# Design review: a minibinder against toluene-4-monooxygenase system protein D

Target, toluene-4-monooxygenase system protein D: MKAEDANANDFVGPIISRGEMSDAVKEAVEIDNPDREKRTEETAAYVRIEARGECIITFKTMSEILGRKFSIGELERNMPGFAGFIRTDSDQVRFVSNKRH

Starting binder, 89 residues: PRLIIFYDPDEGTHELEFEGEILVNGLVKIGNYLIRFMVLLDEEENEFAVFVNILEEDEDGRYYYISSTQYTVPITGPELVVDVDIELN

Co-folded model of the target and the binder:
Amino acid sequence: MKAEDANANDFVGPIISRGEMSDAVKEAVEIDNPDREKRTEETAAYVRIEARGECIITFKTMSEILGRKFSIGELERNMPGFAGFIRTDSDQVRFVSNKRH
Amino acid sequence: PRLIIFYDPDEGTHELEFEGEILVNGLVKIGNYLIRFMVLLDEEENEFAVFVNILEEDEDGRYYYISSTQYTVPITGPELVVDVDIELN
Repeated sequence: MKAEDANANDFVGPIISRGEMSDAVKEAVEIDNPDREKRTEETAAYVRIEARGECIITFKTMSEILGRKFSIGELERNMPGFAGFIRTDSDQVRFVSNKRH
Repeated sequence: PRLIIFYDPDEGTHELEFEGEILVNGLVKIGNYLIRFMVLLDEEENEFAVFVNILEEDEDGRYYYISSTQYTVPITGPELVVDVDIELN
């Protein structure tokens, strides 16, 4: 019914080109979103990394995983697309499912 | 509007044309909006993943993402036409 369709449309997150960055983002999303349902979709070209309702990637977690300073610019260079609405702060990026409020 | 992908399988390269203009780095500026086209080859499916990101420029000259849309384009020849749905306010 409609509730099931609304839940199906609730997954949000980045689409990352395959490589070091996609591996790091997959790990960061697990760490930064421990209590959310998560899913990934991999193709030969990219990895779609999503969490239900909200997907948070903290720059601290990314820096720890990569072993170097991480910036939003590095993410954006490797992020052809995303699902949901993006909210960027100084220390994290969030993808959210409903933004009108 | 129409995005055309000119694909060279021998070089593994592509060129983009949007509304009659060849794009530089997949970018089109329209007023305060920046449209970013990114095209990735999925060799296993023999198709392109085409991403259309719309960004808006703020008062400080910074760009913020406002939408991201994906299209799947089967590779049927060296010239591929994609009818992209771009809504600007």

The site spanned the target's strand residues Ile15, Tyr46 and Arg48, its loop from Thr43 to Ala45, and a stretch from helical Glu76 through Pro80 to Phe82 and Ile86. The binder faced it mainly with strands 4, 5 and 6. All structures and outcomes here were computed, not measured. Each step altered the binder and was compared with the best design so far, initially the starting one.

## Step 1: tyrosine in place of Asp42, lysine in place of Tyr65

Binder Asp42 grazed target residues 43 to 45, while Tyr65 packed against the target's Phe82 and Ile86. The pair was predicted to destabilize the complex severely and was dropped. No reliable pose emerged. Lysine may have suited that hydrophobic patch poorly, though the new tyrosine could also have interfered.

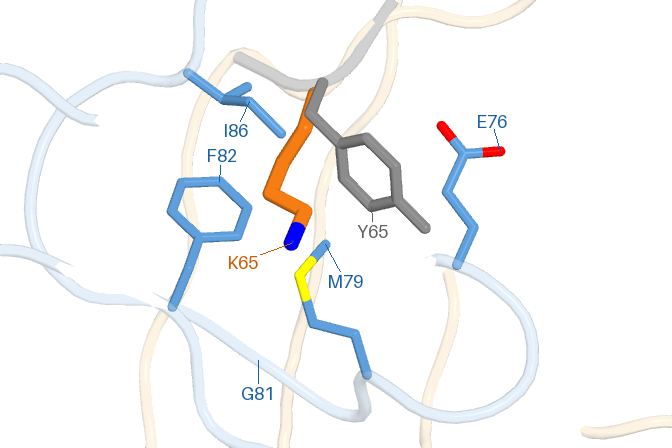
Lysine in place of Tyr65, overlaid on the earlier pose near target Phe82 and Ile86, with the old side chain gray, the new one orange and target residues blue. Throughout, dashed lines are the polar contacts of just the one model drawn; the discussion ignores those that don't recur across predictions.

## Step 2: glutamate in place of Arg36, glutamine in place of Asp42

Binder Arg36 hydrogen-bonded to the backbone of target Glu76, and Asp42 skimmed the target's loop. Predicted affinity fell, so neither substitution was kept. Gln42 bonded to target Thr43 and the Ala45 backbone, but Glu36 found no steady partner, and packing on target Ala44, Tyr46 and Ile86 was lost elsewhere. Glutamate cannot normally donate a hydrogen bond as arginine does, which may have contributed.

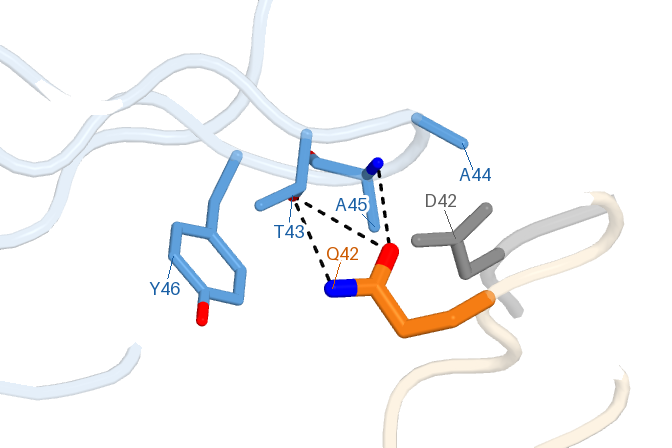
Glutamine in place of Asp42, beside target Thr43, Ala44, Ala45 and Tyr46.

## Step 3: proline in place of Gly26, tryptophan in place of Tyr65

Gly26 lay in a binder loop without steady target contact, and Tyr65 rested on target Phe82 and Ile86. Predicted binding was essentially unchanged, and the starting design stayed. Pro26 made no lasting contact. Trp65 kept the old packing, added target Glu76 and Met79, and hydrogen-bonded to Glu76, while binder Arg36 reached the Met79 backbone. The patch apparently had room for a larger ring, though the extra contacts brought no net gain.

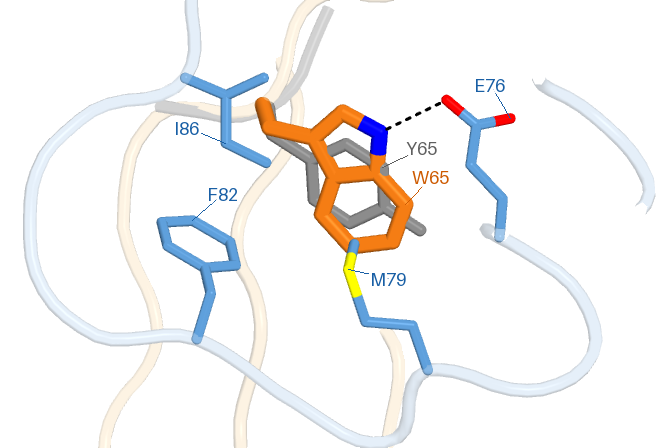
Tryptophan in place of Tyr65, with target Glu76, Met79, Phe82 and Ile86.

## Step 4: arginine in place of Glu43, methionine in place of Phe51

Binder Glu43 had no stable partner, whereas Phe51 packed on target Ile15, Tyr46 and Pro80. By the model, the variant was much less likely to bind, and it was discarded. Neither new residue held a contact, and the pose shifted. Binder Leu55 met target Phe82, but Leu40, Tyr65 and Ser68 each lost some packing. Flexible methionine probably could not replace a broad, rigid ring at the center of the interface.

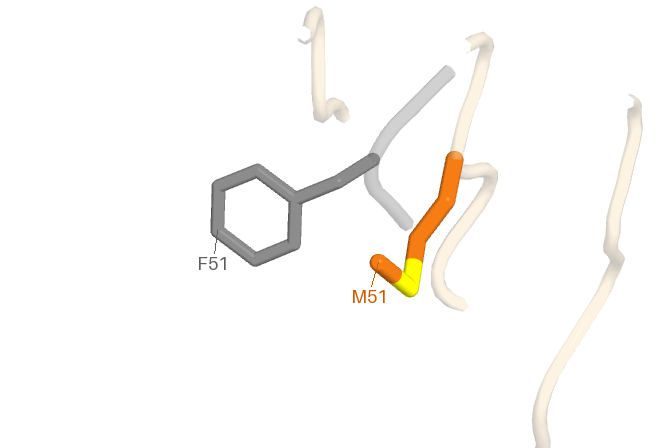
Methionine in place of Phe51, with the old binder overlaid on the new pose and no target residue near enough to draw.

## Step 5: phenylalanine in place of Leu40, methionine in place of Leu41

On binder strand 4, Leu40 packed against target Ala45 and Pro80, and Leu41 brushed Ala45. These substitutions were computed to be strongly unfavorable and went no further. Phe40 kept both contacts and added target Tyr46, but Met41 lost touch, and binder Glu44 left target Ala44. The bulkier ring may have displaced the neighboring binder loop, although the contacts did not explain so large a loss.

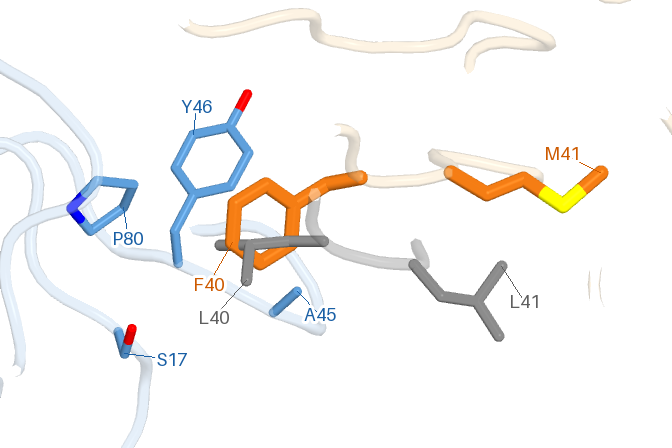
Phenylalanine in place of Leu40 and methionine in place of Leu41, near target Ser17, Ala45, Tyr46 and Pro80.

## Step 6: methionine in place of Glu44, phenylalanine in place of Gln70

The binder's loop residue Glu44 lay against target Ala44, and Gln70 on strand 6 hydrogen-bonded to target Tyr46 and Arg48. The change was predicted to diminish binding and was set aside. Met44 only grazed the alanine. Phe70 packed on Tyr46 but had no polar group for either hydrogen bond, a likely cost.

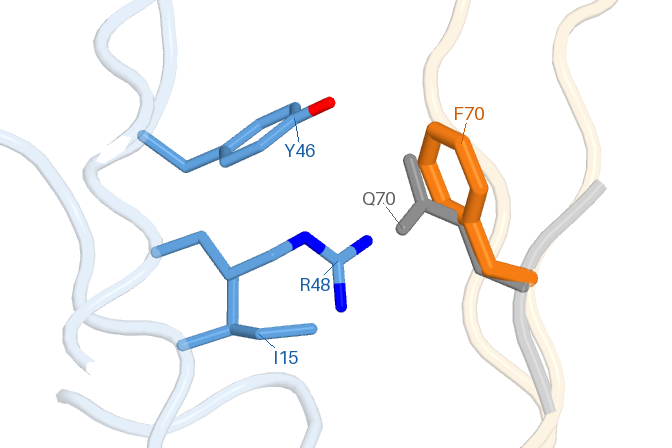
Phenylalanine in place of Gln70, with target Ile15, Tyr46 and Arg48.

## Step 7: tyrosine in place of Leu41, histidine in place of Asn53

Binder Leu41 made slight contact with target Ala45, and Asn53 on strand 5 bonded to the backbone of target Pro80. Predicted affinity fell sharply, and the pair was rejected. The model could not place the binder with confidence. Histidine may have missed the geometry of asparagine's hydrogen bond, but its effect could not be separated from tyrosine's.

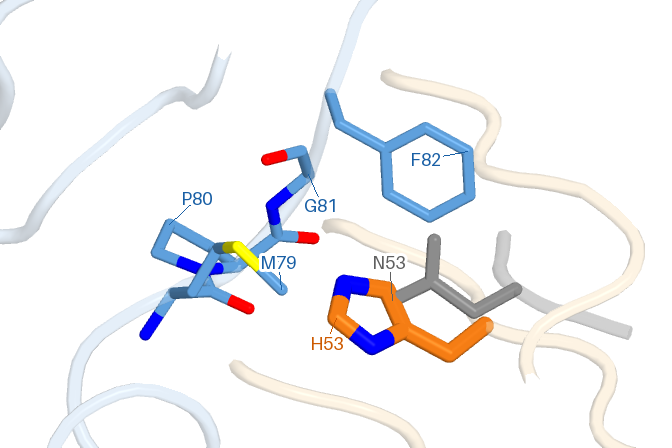
Histidine in place of Asn53, beside target Met79, Pro80, Gly81 and Phe82.

## Step 8: arginine in place of Lys29, lysine in place of Arg62

Neither Lys29 on binder strand 3 nor Arg62 on strand 6 touched the target steadily. The exchange was computed to be about neutral and was not adopted. Both replacements also stayed clear of the target and preserved the positive charge, which probably explained the lack of effect.

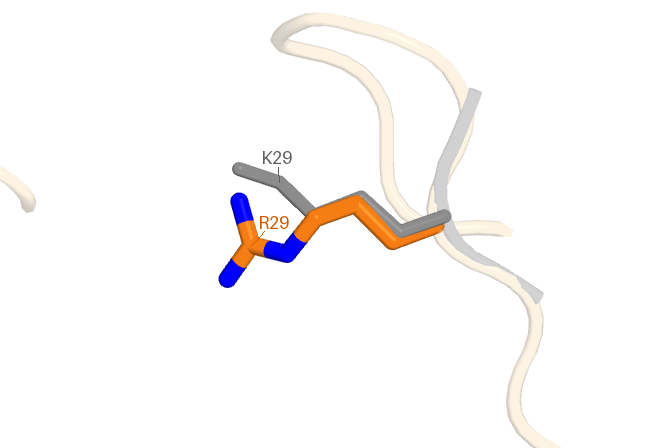
Arginine in place of Lys29, with no target residue close enough to show.

## Step 9: valine in place of Glu44, histidine in place of Ala49

Binder Glu44 packed on target Ala44, and Ala49 on strand 5 touched target Tyr46. Together the substitutions were predicted to stabilize the complex, and this became the best design so far. Val44 and His49 kept the same partners. Valine may have suited the target's methyl group better than a charged side chain did, and histidine could offer Tyr46 more surface, but neither was tested alone.

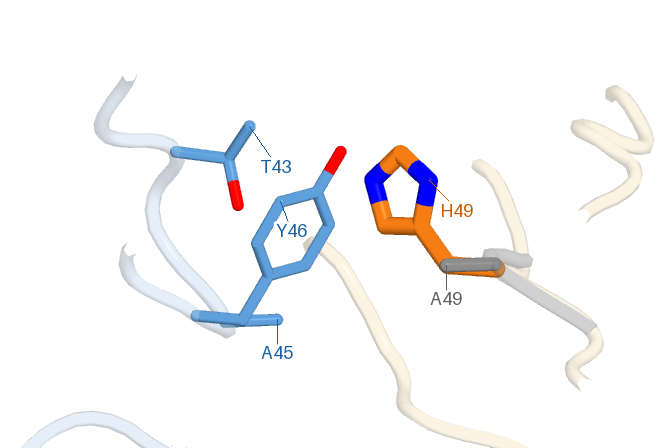
Histidine in place of Ala49, near target Thr43, Ala45 and Tyr46.

## Step 10: threonine in place of Phe51, tyrosine in place of Gln70

Binder Phe51 bridged target Ile15, Tyr46 and Pro80, and Gln70 bonded to target Tyr46 and Arg48. The model rated this variant far less likely to bind, so the step 9 design remained. No dependable pose was found. Small, polar threonine probably left the hydrophobic center unfilled, and tyrosine may have been too long to reproduce glutamine's bonds.

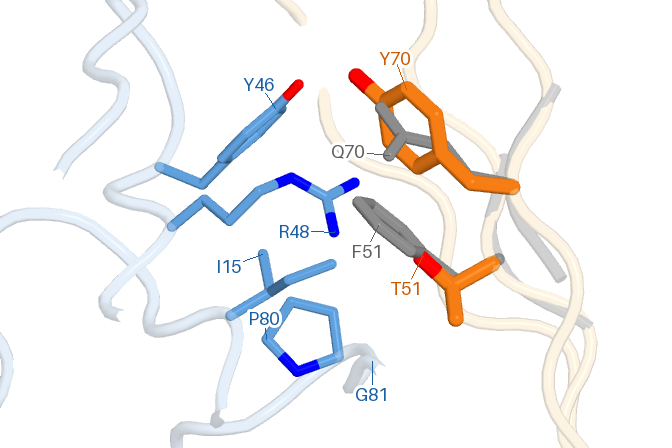
Tyrosine in place of Gln70 and threonine in place of Phe51, overlaid on the earlier pose with target Ile15, Tyr46, Arg48 and Pro80.

## Step 11: serine in place of Thr69, aspartate in place of Gly77

Thr69 on binder strand 6 and Gly77 in a binder loop had no lasting target contacts. The pair was predicted to destabilize the complex and was not retained. The replacements had none either, and binder Arg36 gained a bond to the target's Met79 backbone, so the contacts left the decline unexplained.

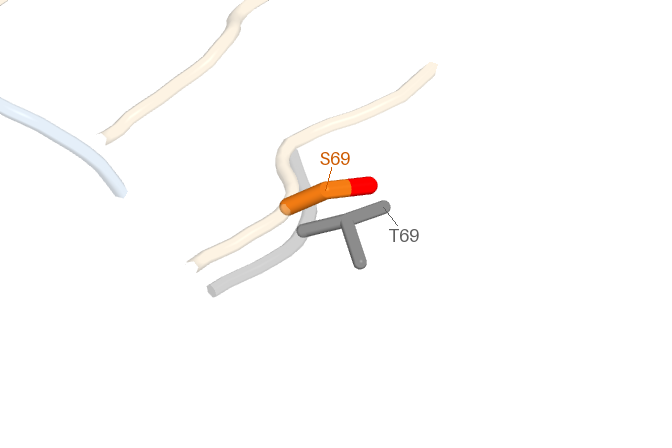
Serine in place of Thr69, with no target residue within drawing range.

## Step 12: isoleucine in place of both Arg36 and Phe51

Binder Arg36 bonded to the target's Glu76 backbone, and Phe51 sat against target Ile15, Tyr46 and Pro80. Predicted affinity fell steeply, and the variant was abandoned. Its pose was too uncertain to assign contacts. Isoleucine offers neither a side-chain hydrogen bond nor a flat ring, so both positions may have suffered.

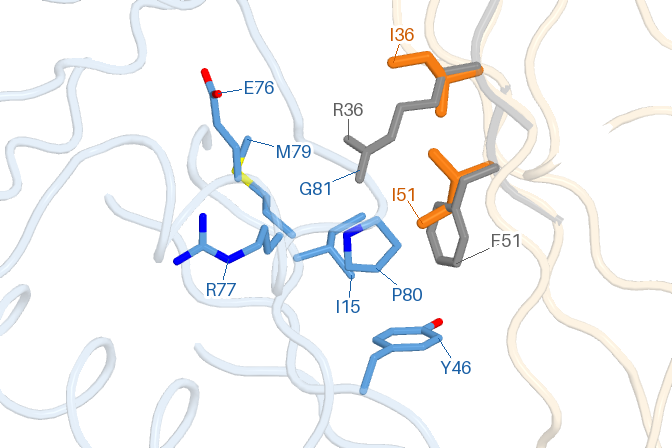
Isoleucine in place of Phe51 and Arg36, overlaid on the earlier pose with target Ile15, Tyr46, Glu76 and Pro80.

## Step 13: valine in place of Leu41, arginine in place of Gln70

Binder Leu41 grazed target Ala45, while Gln70 linked target Tyr46 and Arg48. The substitutions were computed to be highly unfavorable and were dropped. Val41 still grazed Ala45. Arg70 bonded to and packed on Tyr46, but brought its positive charge close to Arg48. Repulsion in place of a hydrogen bond plausibly outweighed new contacts from binder Arg36 to target Met79 and from binder Phe51 to target Gly81.

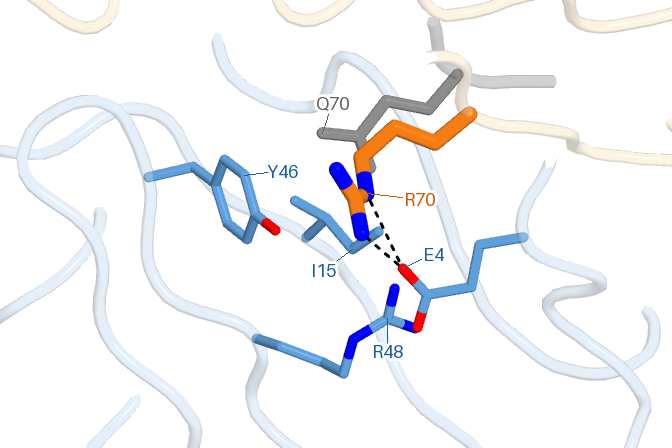
Arginine in place of Gln70, with target Glu4, Ile15, Tyr46 and Arg48.

## Step 14: phenylalanine in place of Arg36, threonine in place of Ser67

Binder Arg36 reached the backbone of target Glu76, and Ser67 lightly touched target Phe82. By the model, this design was less likely to bind, and it was not kept. Thr67 touched Phe82 just as lightly, while Phe36 made no steady contact. The missing backbone hydrogen bond was the likelier cause.

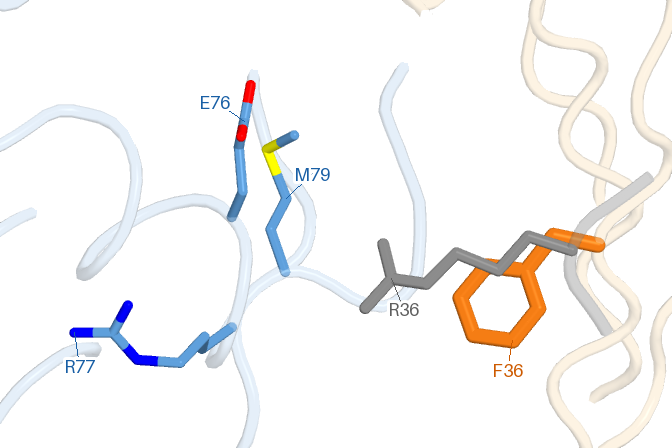
Phenylalanine in place of Arg36, near target Glu76, Arg77 and Met79.

## Step 15: tyrosine in place of His49, valine in place of Ile66

Binder His49 packed on target Tyr46, and Ile66 brushed target Phe85. Predicted affinity held roughly level, so the step 9 design stayed. Tyr49 spread across target Thr43, Ala45 and Tyr46, binder Gln70 added packing on Tyr46, and Val66 still brushed Phe85. Position 49 seemed to accept either ring.

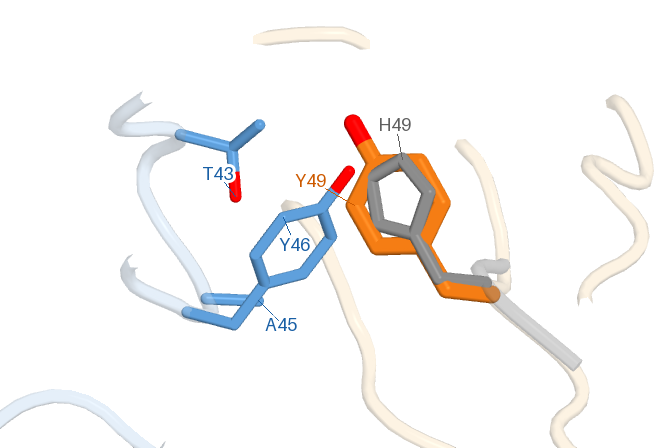
Tyrosine in place of His49, beside target Thr43, Ala45 and Tyr46.

## Step 16: valine in place of both Leu40 and Gln70

Binder Leu40 now packed on target Ala45, Tyr46 and Pro80, and Gln70 held its bonds to target Tyr46 and Arg48. The pair was predicted to diminish binding greatly and was discarded. Val40 no longer reached Tyr46, and Val70 lost steady contact altogether. Binder His49 gained a bond to target Tyr46 and Phe51 met target Gly81, but these apparently could not compensate for two shortened side chains.

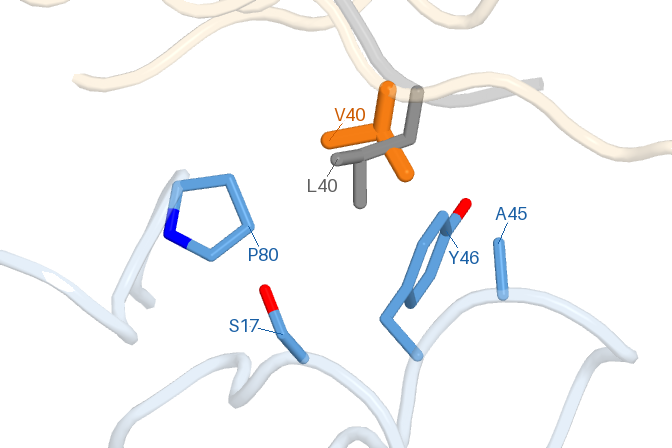
Valine in place of Leu40, with target Ser17, Ala45, Tyr46 and Pro80.

## Step 17: lysine in place of Val28, phenylalanine in place of Tyr65

Val28 on binder strand 3 had no steady target contact, while Tyr65 by now packed on target Glu76, Phe82 and Ile86. Predicted affinity rose, making this the best design so far. Lys28 stayed off the interface. Phe65 added target Met79, and binder Arg36 bonded to that residue's backbone. A compact ring without a hydroxyl may have fitted the largely hydrophobic patch better. However, similar contacts had brought no gain with tryptophan, and Lys28 could have contributed.

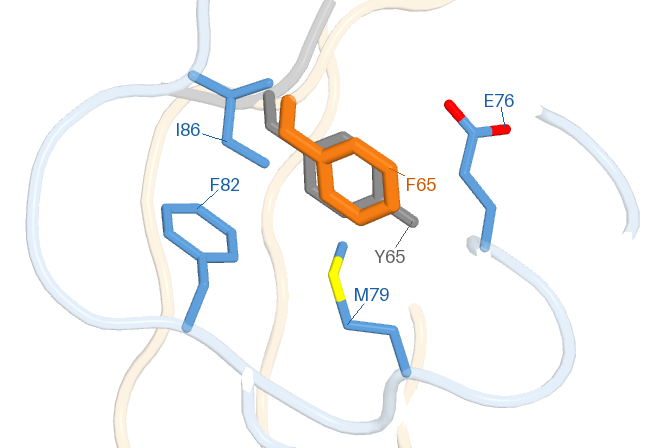
Phenylalanine in place of Tyr65, with target Glu76, Met79, Phe82 and Ile86.

## Step 18: leucine in place of Phe51, tyrosine in place of Ser67

Binder Phe51 contacted target Ile15, Tyr46 and Pro80, and Ser67 skimmed target Phe82. The change was predicted to destabilize the complex greatly and was rejected. No trustworthy pose resulted. Leucine may have lacked the ring's shape and reach, though tyrosine could also have crowded Phe82.

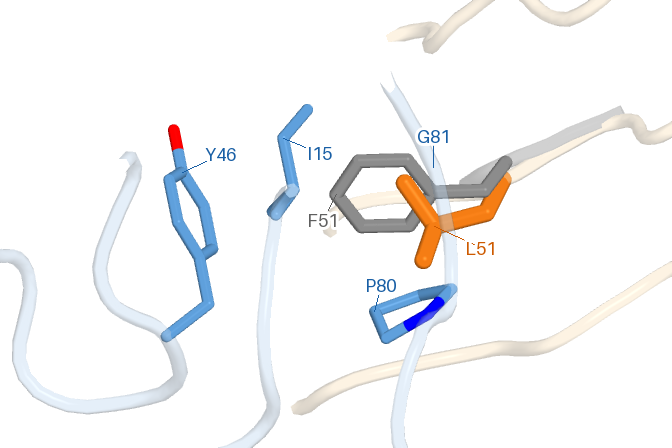
Leucine in place of Phe51, overlaid on the earlier pose near target Ile15, Tyr46, Pro80 and Gly81.

## The best design overall

The step 17 design finished best, carrying Lys28, Val44, His49 and Phe65. Its interface was modelled with confidence, and it was predicted to bind far better than the starting design.

Final binder: PRLIIFYDPDEGTHELEFEGEILVNGLKKIGNYLIRFMVLLDEVENEFHVFVNILEEDEDGRYYFISSTQYTVPITGPELVVDVDIELN

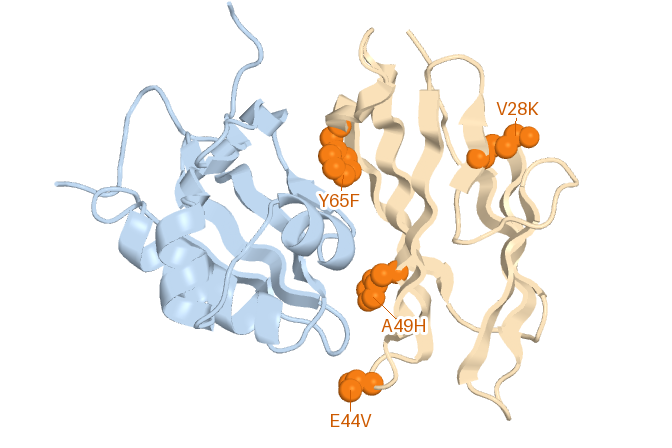
The whole final complex, with the target pale blue, the binder pale orange and the side chains that differ from the start as orange spheres.

## What the predictions favored on this target

Because substitutions came in pairs, these preferences remain inferences. The predictions favored a hydrophobic center, with binder Phe51 against target Ile15, Tyr46 and Pro80, flanked by Leu40 and the untested Met38. Every variant lacking the ring at 51 fared much worse, as did those with a larger or smaller residue at 40.

Around that center, they favored well-placed hydrogen bonds: binder Gln70 to target Tyr46 and Arg48, Arg36 to the target's Glu76 and Met79 backbone, and Asn53 to its Pro80 backbone. Binder Ser68, never varied, packed on target Gly81 and Phe82 and bonded to the latter's backbone.

The gains came with valine at binder position 44 against target Ala44, histidine at 49 against target Tyr46, and phenylalanine at 65 over target Met79, Phe82 and Ile86. Tyrosine at 49 and tryptophan at 65 appeared to be tolerated.

The predictions argued against lysine on the Phe82 patch, positive charge beside target Arg48, and nonpolar replacements for binder Arg36 or Gln70. All three variants that replaced binder Leu41 also scored far worse, though each altered a key contact residue too. Extra contacts alone did not reliably improve predicted binding, so the model favored keeping the central ring and its surrounding hydrogen bonds intact.